Client: The target is the gas vesicle synthesis protein GvpO from Bacillales, possibly just one domain of it, and the binder is a nanobody.

Target sequence: MKKVLKEVTEFFTEYVKPPYKITGVQPTEQGWDVEVEVIEEKEYMKAYAKDQMIGVYHAKINKEMELESYTRKSLRSRSSIDCNNE

Starting design: QVQLVESGGGLVQSGDSLRLSCTASGRSFSPELMGWYRQAPGKRRELVADIFKDGTTEYADSVKGRFTISRDNTKDTVYLQMNSLKPEDTAVYYCNAFDGIMLPEYWGKGTQVTVSS

Predicted structure:
Amino acid sequence: MKKVLKEVTEFFTEYVKPPYKITGVQPTEQGWDVEVEVIEEKEYMKAYAKDQMIGVYHAKINKEMELESYTRKSLRSRSSIDCNNE
Amino acid sequence: QVQLVESGGGLVQSGDSLRLSCTASGRSFSPELMGWYRQAPGKRRELVADIFKDGTTEYADSVKGRFTISRDNTKDTVYLQMNSLKPEDTAVYYCNAFDGIMLPEYWGKGTQVTVSS
């Protein structure tokens, strides 16, 4: 599991974005399925505010510890829970 | 400063069981991956078992079905239940943990397990 997490972390850091969280690691017959969250920034057109989103990715790693594929499954707002009750 | 402290090693007979434990000592951290490695004299350190924070486990083929890894996230403790021990299981067993995704990495000092025939 250490090698799989290292490969995913290095690949995402170099080619995508540094992982924010790794939320799942599942062994498969062909290797590993890994769920990765990254922070994605959408710049506002006027550039005065940035929206932060969480990109949720599914990565497939083979038994040779090579990342075979990754797909962005979804985007969600990073957080909206902290202010709304008051 | 974080230290991993192993316990539960010893000398046993072939077919016996042992339970190892490893507890993080010092400042609180949030281990994501915890695991057990072992090293016999003249051999490389090898994975025995590891467990991710979501409960997913991995075992070396040589111990599958005999060893069980578990963790208590409230105590930052990882356990290794070793059943049906064989002389080939003789090694120093090391606890390993990551605070965060892959850094910092911590290692325990190791605990000796010796299985006589």
């Amino acid at each position: 599991m250490k090698k799989v997490l290292k490969e995913v972390t290095e690949f995402f850091t170099e080619y995508v974005k540094p992982p924010y969280k790794i939320t799942g690691v599942q062994p498969t017959e062909q290797g590993w399925d890994v769920e990765v969250e990254v922070i994605e920034e959408k710049e506002y057109m006027k550039a005065y505010a940035k929206d932060q989103m969480i990109g949720v990715y599914h990565a497939k790693i083979n038994k040779e510890m090579e990342l075979e594929s990754y797909t962005r499954k979804s985007l969600r707002s990073r957080s909206s829970i902290d202010c709304n009750n008051e | 400063q974080v230290q991993l402290v192993e316990s539960g090693g010893g000398l046993v007979q072939s077919g016996d069981s042992l339970r190892l434990s490893c507890t993080a000592s010092g400042r609180s951290f949030s281990p994501e991956l915890m695991g057990w490695y072992r090293q016999a004299p003249g051999k490389r350190r090898e994975l025995v078992a590891d467990i991710f924070k979501d409960g997913t486990t991995e075992y070396a083929d040589s111990v599958k079905g005999r060893f069980t890894i578990s963790r208590d996230n409230t105590k930052d403790t990882v356990y290794l239940q070793m059943n049906s021990l064989k002389p080939e299981d003789t090694a120093v067993y090391y606890c390993n943990a990551f605070d965060g995704i892959m850094l910092p990495e911590y290692w325990g000092k190791g605990t000796q397990v010796t299985v006589s025939s």

How does the nanobody sit?

Consultant: The structures and binding effects I describe all come from computation, with no laboratory measurement behind them. Numbering runs sequentially along each chain, without an antibody scheme.

The nanobody covers the target's N-terminal helix and a neighbouring strand. Target Lys2 receives hydrogen bonds from binder Tyr37 and Asn96 and a salt bridge from Glu105. Binder Asp50 and Glu58 hydrogen-bond to the backbone of target Met1, while binder Leu33 and Phe52 lie against Met1 and Leu5. In the CDR3 loop, Ile101 reaches the strand and Met102 rests on the helix. This design is our first baseline, the best so far against which each variant is compared.

Client: What happens with D54N and T56R in CDR2, plus N96R and M102L in CDR3?

Consultant: The variant is predicted to bind far more weakly, and no reliable pose emerges. Binder Arg96 would replace a hydrogen-bond partner of target Lys2 with a like charge, and Arg56 adds bulk beside target Val25. Either could hurt, but the four edits cannot be separated.

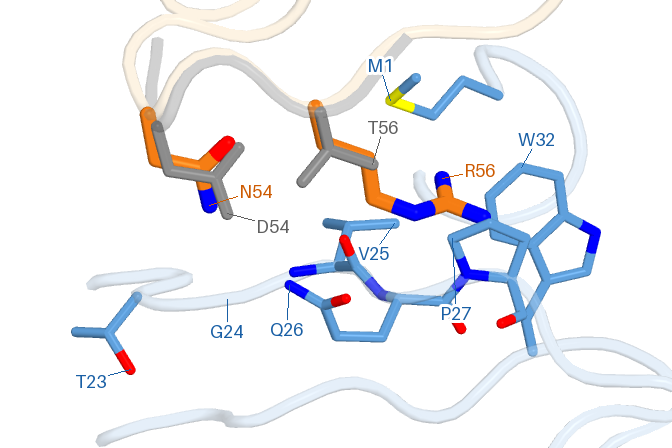
T56R and D54N overlaid on the baseline pose near target Val25 and Gln26, with old side chains gray, new ones orange and target residues blue. Each close-up shows one of several predicted models, with close polar atoms joined by dashes; some don't hold up in repeat predictions, and the text doesn't count them.

Client: And S30N alone, in CDR1?

Consultant: It is predicted to impair binding, so the baseline stays. The pose becomes uncertain, although binder Ser30 has no consistent target contact to lose. The contacts don't explain this one.

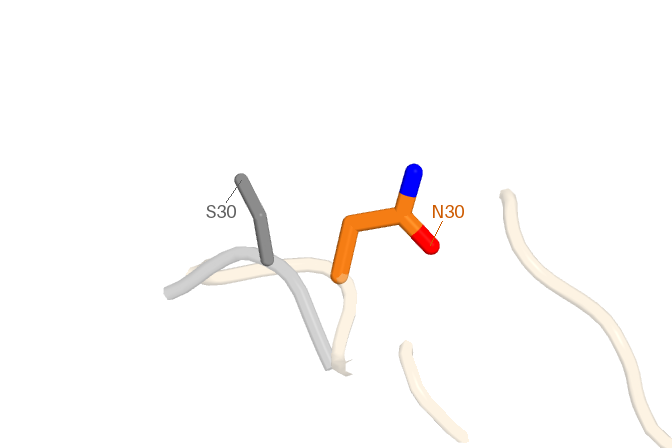
S30N overlaid on the baseline pose, with no target residue close enough to draw.

Client: How about I51L, F52L and E58Q in CDR2, with E105P in CDR3?

Consultant: That set is predicted to be strongly deleterious, with no dependable pose. It shrinks the binder side chain lying across target Leu5, Ile22 and Val25, neutralizes an acid beside Met1, and removes the salt bridge to Lys2. Any of these could contribute.

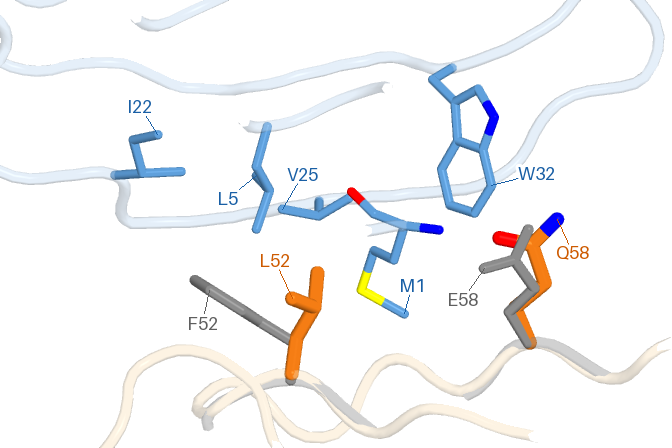
F52L and E58Q overlaid on the baseline pose near target Met1, Leu5, Ile22 and Val25.

Client: What about S30N and D54N together with G100T and I101V in CDR3?

Consultant: This variant is predicted to bind more tightly and becomes the baseline. Binder Thr100 packs against target Leu5, Thr9 and Ile22, where glycine offered no side chain, while the smaller Val101 only grazes Pro19 and Tyr20. Binder Phe98 picks up target Leu5 and Lys6 as Met102 lets them go. Better filling between helix and strand may explain the gain, though no edit is isolated. S30N, unfavorable alone, is carried along.

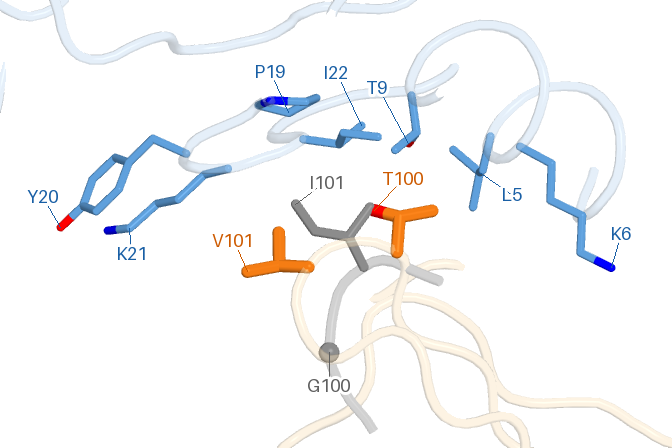
I101V and G100T near target Leu5, Thr9, Pro19 and Ile22.

Client: What does N96D do in CDR3?

Consultant: It is predicted to be neutral, and Asn96 stays. The hydrogen bond to target Lys2 becomes a salt bridge. Binder Glu105 already pairs with that lysine, so a second charge may add little after the cost of shedding its water.

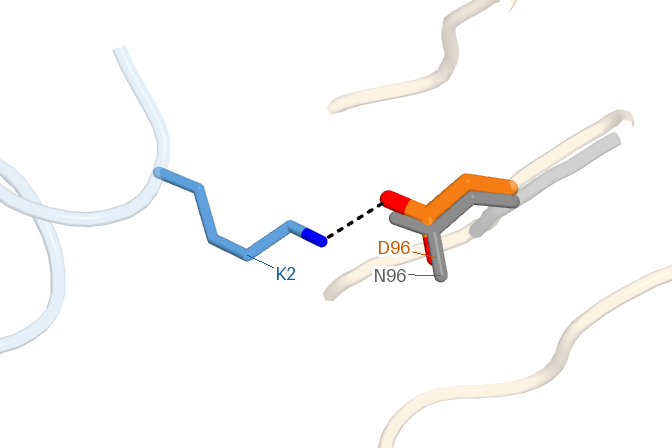
N96D beside target Lys2.

Client: And T56K with N96Q?

Consultant: The pair is predicted to impair binding severely, and the model cannot place the nanobody with confidence. In the baseline, binder Thr56 hydrogen-bonds to target Gln26 and the Val25 backbone, and Asn96 to target Lys2. Both replacements are longer and may not fit these close contacts.

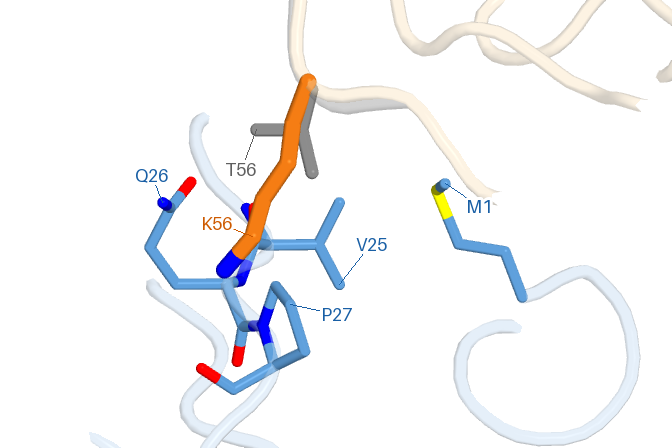
T56K overlaid on the baseline pose near target Val25, Gln26 and Pro27.

Client: Suppose we edit each CDR, with E32D, D50H and F98H?

Consultant: This variant is predicted to bind much more weakly, without a trustworthy pose. Binder Glu32 only brushes the target, but Asp50 lies against target Met1, and Phe98 covers Lys2, Leu5 and Lys6. A bulkier ring at 50 or a more polar one at 98 could spoil that packing.

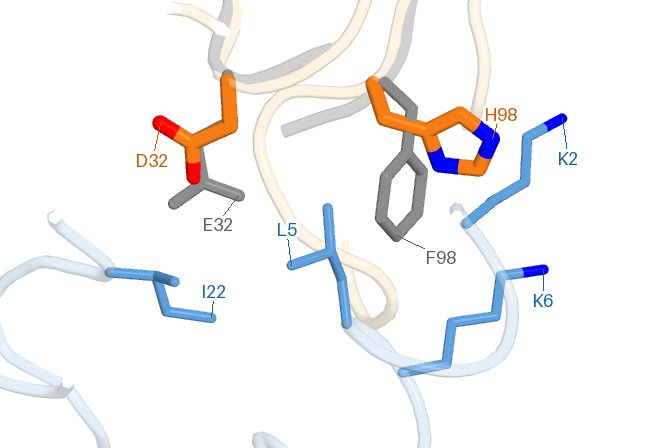
F98H and E32D overlaid on the baseline pose near target Lys2, Leu5, Lys6 and Ile22.

Client: What comes of N54Y, E58Y, V101I and E105Y?

Consultant: Together they are predicted to be highly deleterious, and the pose is unresolved. Tyrosines displace the binder acids serving the target's Met1 backbone and Lys2 side chain. Large neutral rings may be poor substitutes at this positively charged end, though the other edits could matter too.

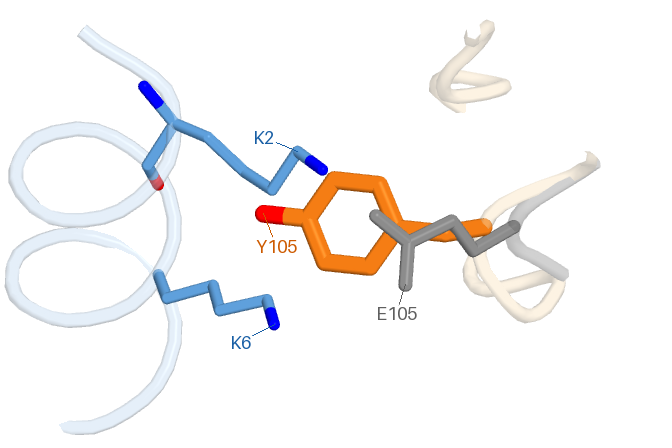
E105Y overlaid on the baseline pose near target Lys2 and Lys6.

Client: What about P104I, in CDR3?

Consultant: It is predicted to improve binding, so it joins the baseline. Neither residue makes steady contact with the target, but the neighbours change. Binder Thr100 gains a backbone hydrogen bond to target Thr9, and binder Leu103 settles against Lys6 and Thr9, while Phe98 loses target Leu5. Removing proline's backbone constraint probably lets the loop fit the helix better.

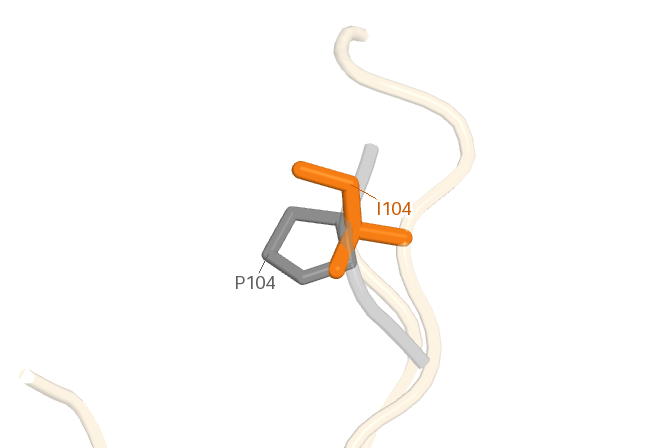
P104I, with no target residue within drawing range.

Client: And T57V, in CDR2?

Consultant: The edit is predicted to be neutral and is not kept. Threonine and valine are similar in shape, and both just skim target Met1, so trading a hydroxyl for a methyl probably matters little.

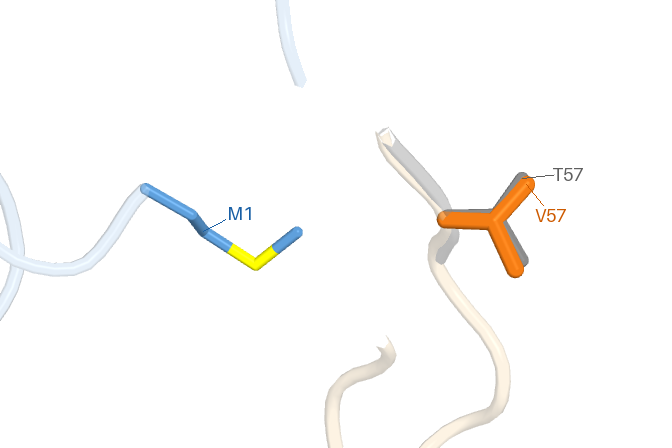
T57V beside target Met1.

Client: How do D50W, N54Y, T57I and T100W fare?

Consultant: They are predicted to impair binding greatly, leaving no credible pose. Three large aromatics replace compact binder residues: Asp50 against target Met1, Asn54, now hydrogen-bonded to the target's Val25 backbone, and Thr100 against Leu5 and Thr9. Crowding is a reasonable guess.

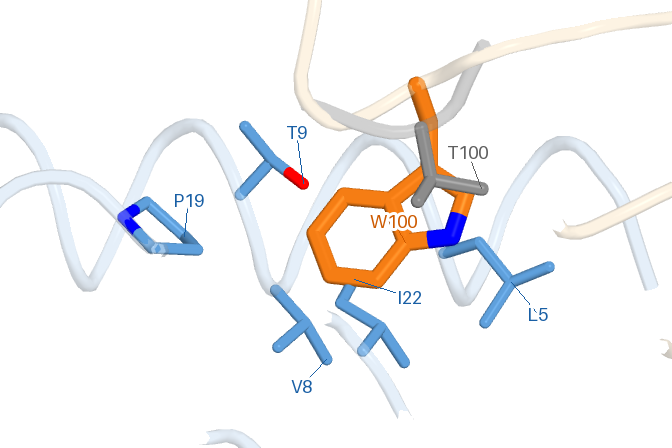
T100W overlaid on the baseline pose near target Leu5, Thr9 and Ile22.

Client: What about K53S and T56V in CDR2, with E105D?

Consultant: This variant is predicted to bind more tightly, making it the new baseline. Binder Val56 keeps contact with target Met1 but gives up threonine's hydrogen bonds to Val25 and Gln26. The shorter Asp105 retains the salt bridge to target Lys2, and position 53 has no stable contact either way. These contacts don't account for the gain, but they suggest that Thr56's hydrogen bonds are dispensable.

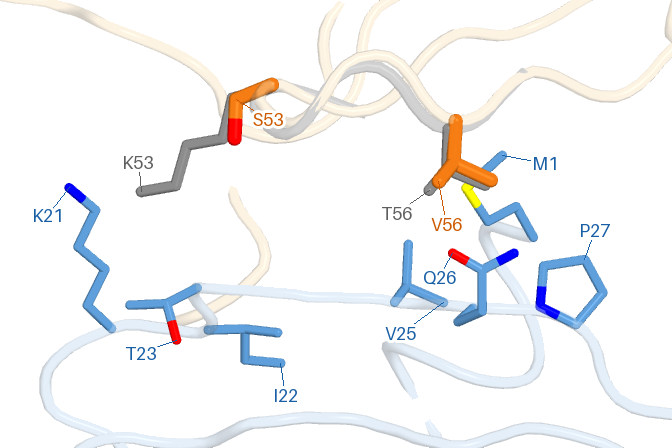
T56V and K53S near target Met1, Val25 and Gln26.

Client: And D50K, L103A and D105G?

Consultant: The combination is predicted to be very deleterious, with no convincing pose. It puts a positive charge near the target's N-terminus, trims the binder leucine resting on target Lys6, Thr9 and Glu10, and deletes the salt bridge to Lys2. Charge and packing may both suffer.

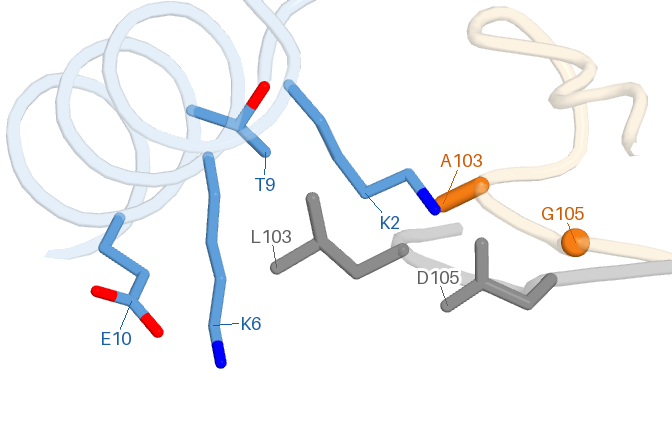
L103A and D105G overlaid on the baseline pose near target Lys2, Lys6, Thr9 and Glu10.

Client: What do S28T and P31V do in CDR1?

Consultant: They are predicted to be beneficial, and both enter the baseline. Neither position holds a lasting target contact before or after. However, binder Phe29, between them, now packs against target Tyr20 and Lys21 and makes a backbone hydrogen bond to Lys21. The loop seems to reshape toward the strand, perhaps because the proline is gone, though S28T may contribute.

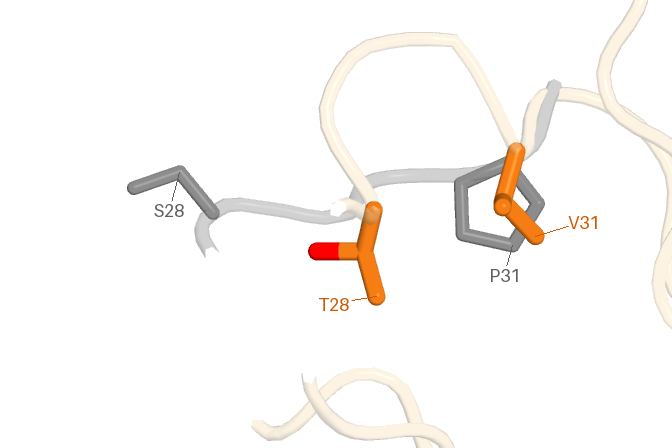
S28T and P31V, with the old binder laid onto the new pose and no target residue near enough to draw.

Client: How about D50R with E58D?

Consultant: This variant is predicted to bind far more weakly, and its placement is uncertain. Both binder positions contact target Met1. Arginine brings bulk and positive charge toward Met1 and Lys2, while the shorter Asp58 may not reach the backbone that glutamate hydrogen-bonds to.

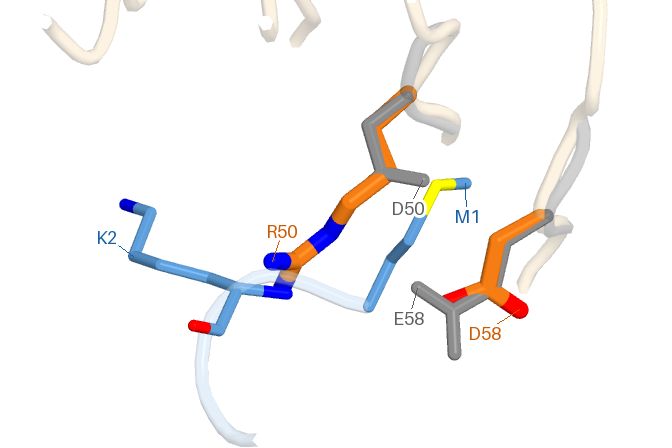
D50R and E58D overlaid on the baseline pose near target Met1 and Lys2.

Client: And F52W alone, in CDR2?

Consultant: It is predicted to impair binding sharply. Binder Phe52 lies on target Leu5 and along the strand from Ile22 to Val25. Tryptophan keeps Leu5, Ile22 and Val25 and adds Met1, but loses Thr23 and Gly24, while binder Val56 picks up target Pro27. The larger ring apparently cannot sit as closely along the strand.

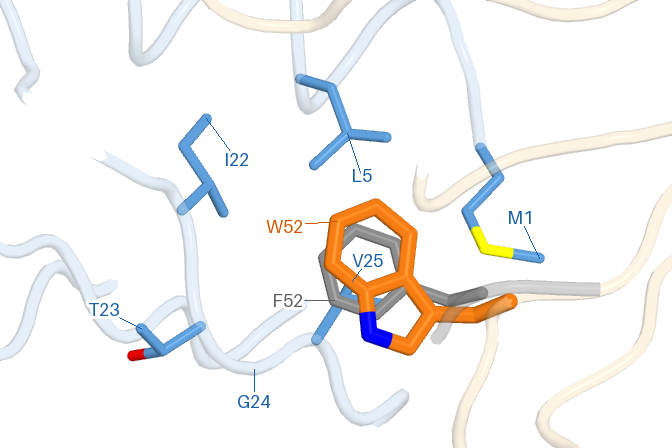
F52W among target Met1, Leu5 and Ile22 through Val25.

Client: What happens with F29R and F98G?

Consultant: The pair is predicted to be strongly deleterious. Binder Arg29 still lies against target Tyr20 and hydrogen-bonds to its backbone, but both contacts with Lys21 disappear. Gly98 loses the ring that covered target Lys2. Aromatic rings pack well on lysine's hydrocarbon stem, so either loss could be costly.

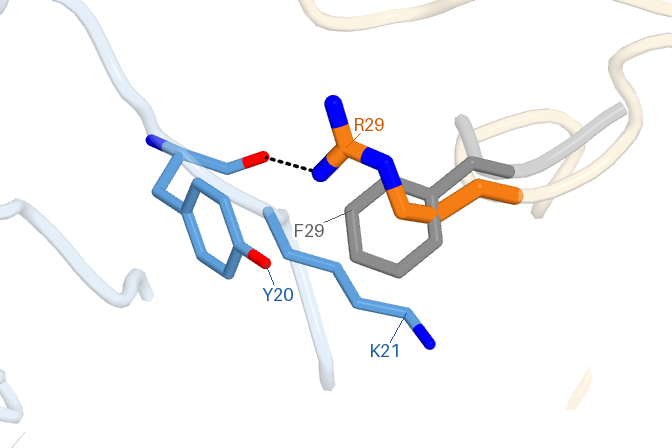
F29R beside target Tyr20 and Lys21.

Client: And F29Y?

Consultant: That is predicted to be neutral, so Phe29 stays. Tyrosine preserves the packing on target Tyr20 and Lys21 and the backbone hydrogen bond. Its hydroxyl seems to add nothing.

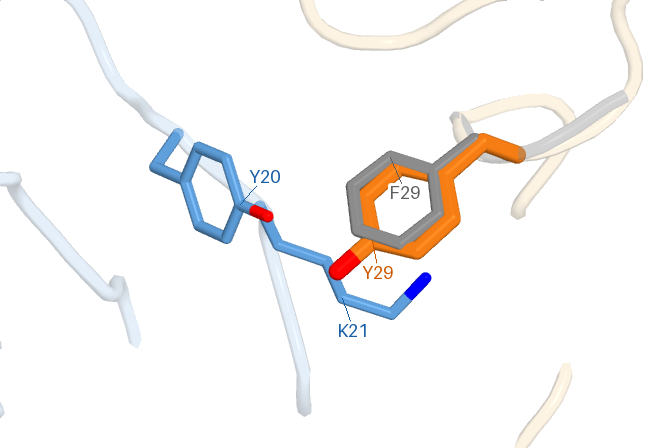
F29Y next to target Tyr20 and Lys21.

Client: What about D50N?

Consultant: It too is predicted to be neutral, and the baseline is unchanged. Binder Asn50 no longer contacts target Met1 steadily, which suggests that neither that contact nor the negative charge is essential here.

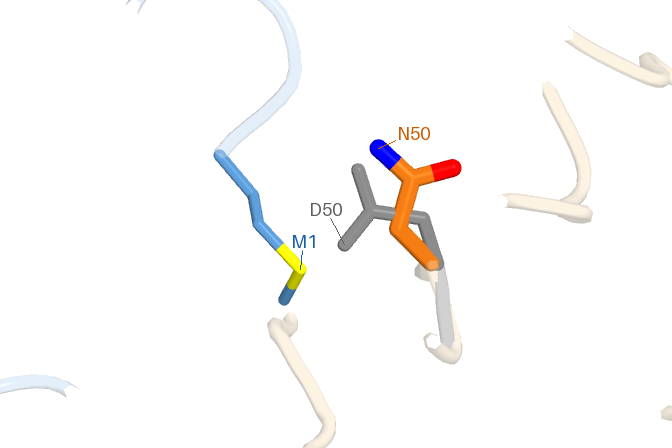
D50N beside target Met1.

Client: Which design comes out best overall?

Consultant: The baseline reached with S28T and P31V, which also carries S30N, K53S, D54N, T56V, G100T, I101V, P104I and E105D. It is predicted to bind far more tightly than the starting design, with a confidently modelled interface.

Final design: QVQLVESGGGLVQSGDSLRLSCTASGRTFNVELMGWYRQAPGKRRELVADIFSNGVTEYADSVKGRFTISRDNTKDTVYLQMNSLKPEDTAVYYCNAFDTVMLIDYWGKGTQVTVSS

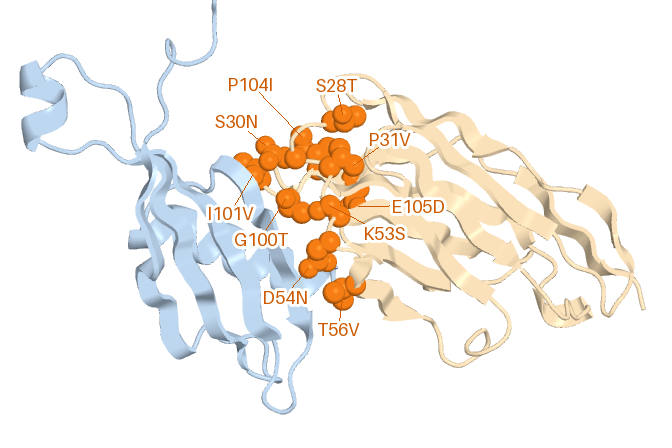
The final complex, with the target pale blue, the binder pale orange and side chains that differ from the start as orange spheres.

Client: So what does this target want from a binder?

Consultant: The predictions favor surrounding target Lys2 with hydrogen-bond partners at binder positions 37 and 96, an acid at 105 and phenylalanine at 98. Around target Met1, they favor Leu33, Val56 and Glu58, with aspartate or asparagine at 50.

Along the strand, they favor phenylalanine over tryptophan at 52, and phenylalanine or tyrosine at 29. Binder Glu32 forms a salt bridge with target Lys21, and Asn54 hydrogen-bonds to the Val25 backbone. Along the helix, compact Thr100 and hydrophobic Leu103 carry the contacts. Replacing the binder prolines at 104 and 31 accompanies new contacts by their neighbours, though only P104I is assessed alone.

The predictions argue against positive charge near target Met1 and Lys2, large side chains at binder positions 50, 54, 56 and 100, and stripping away the side chains at 98, 103 and 105. Those warnings come from combined edits, so they are less certain than the one against Trp52.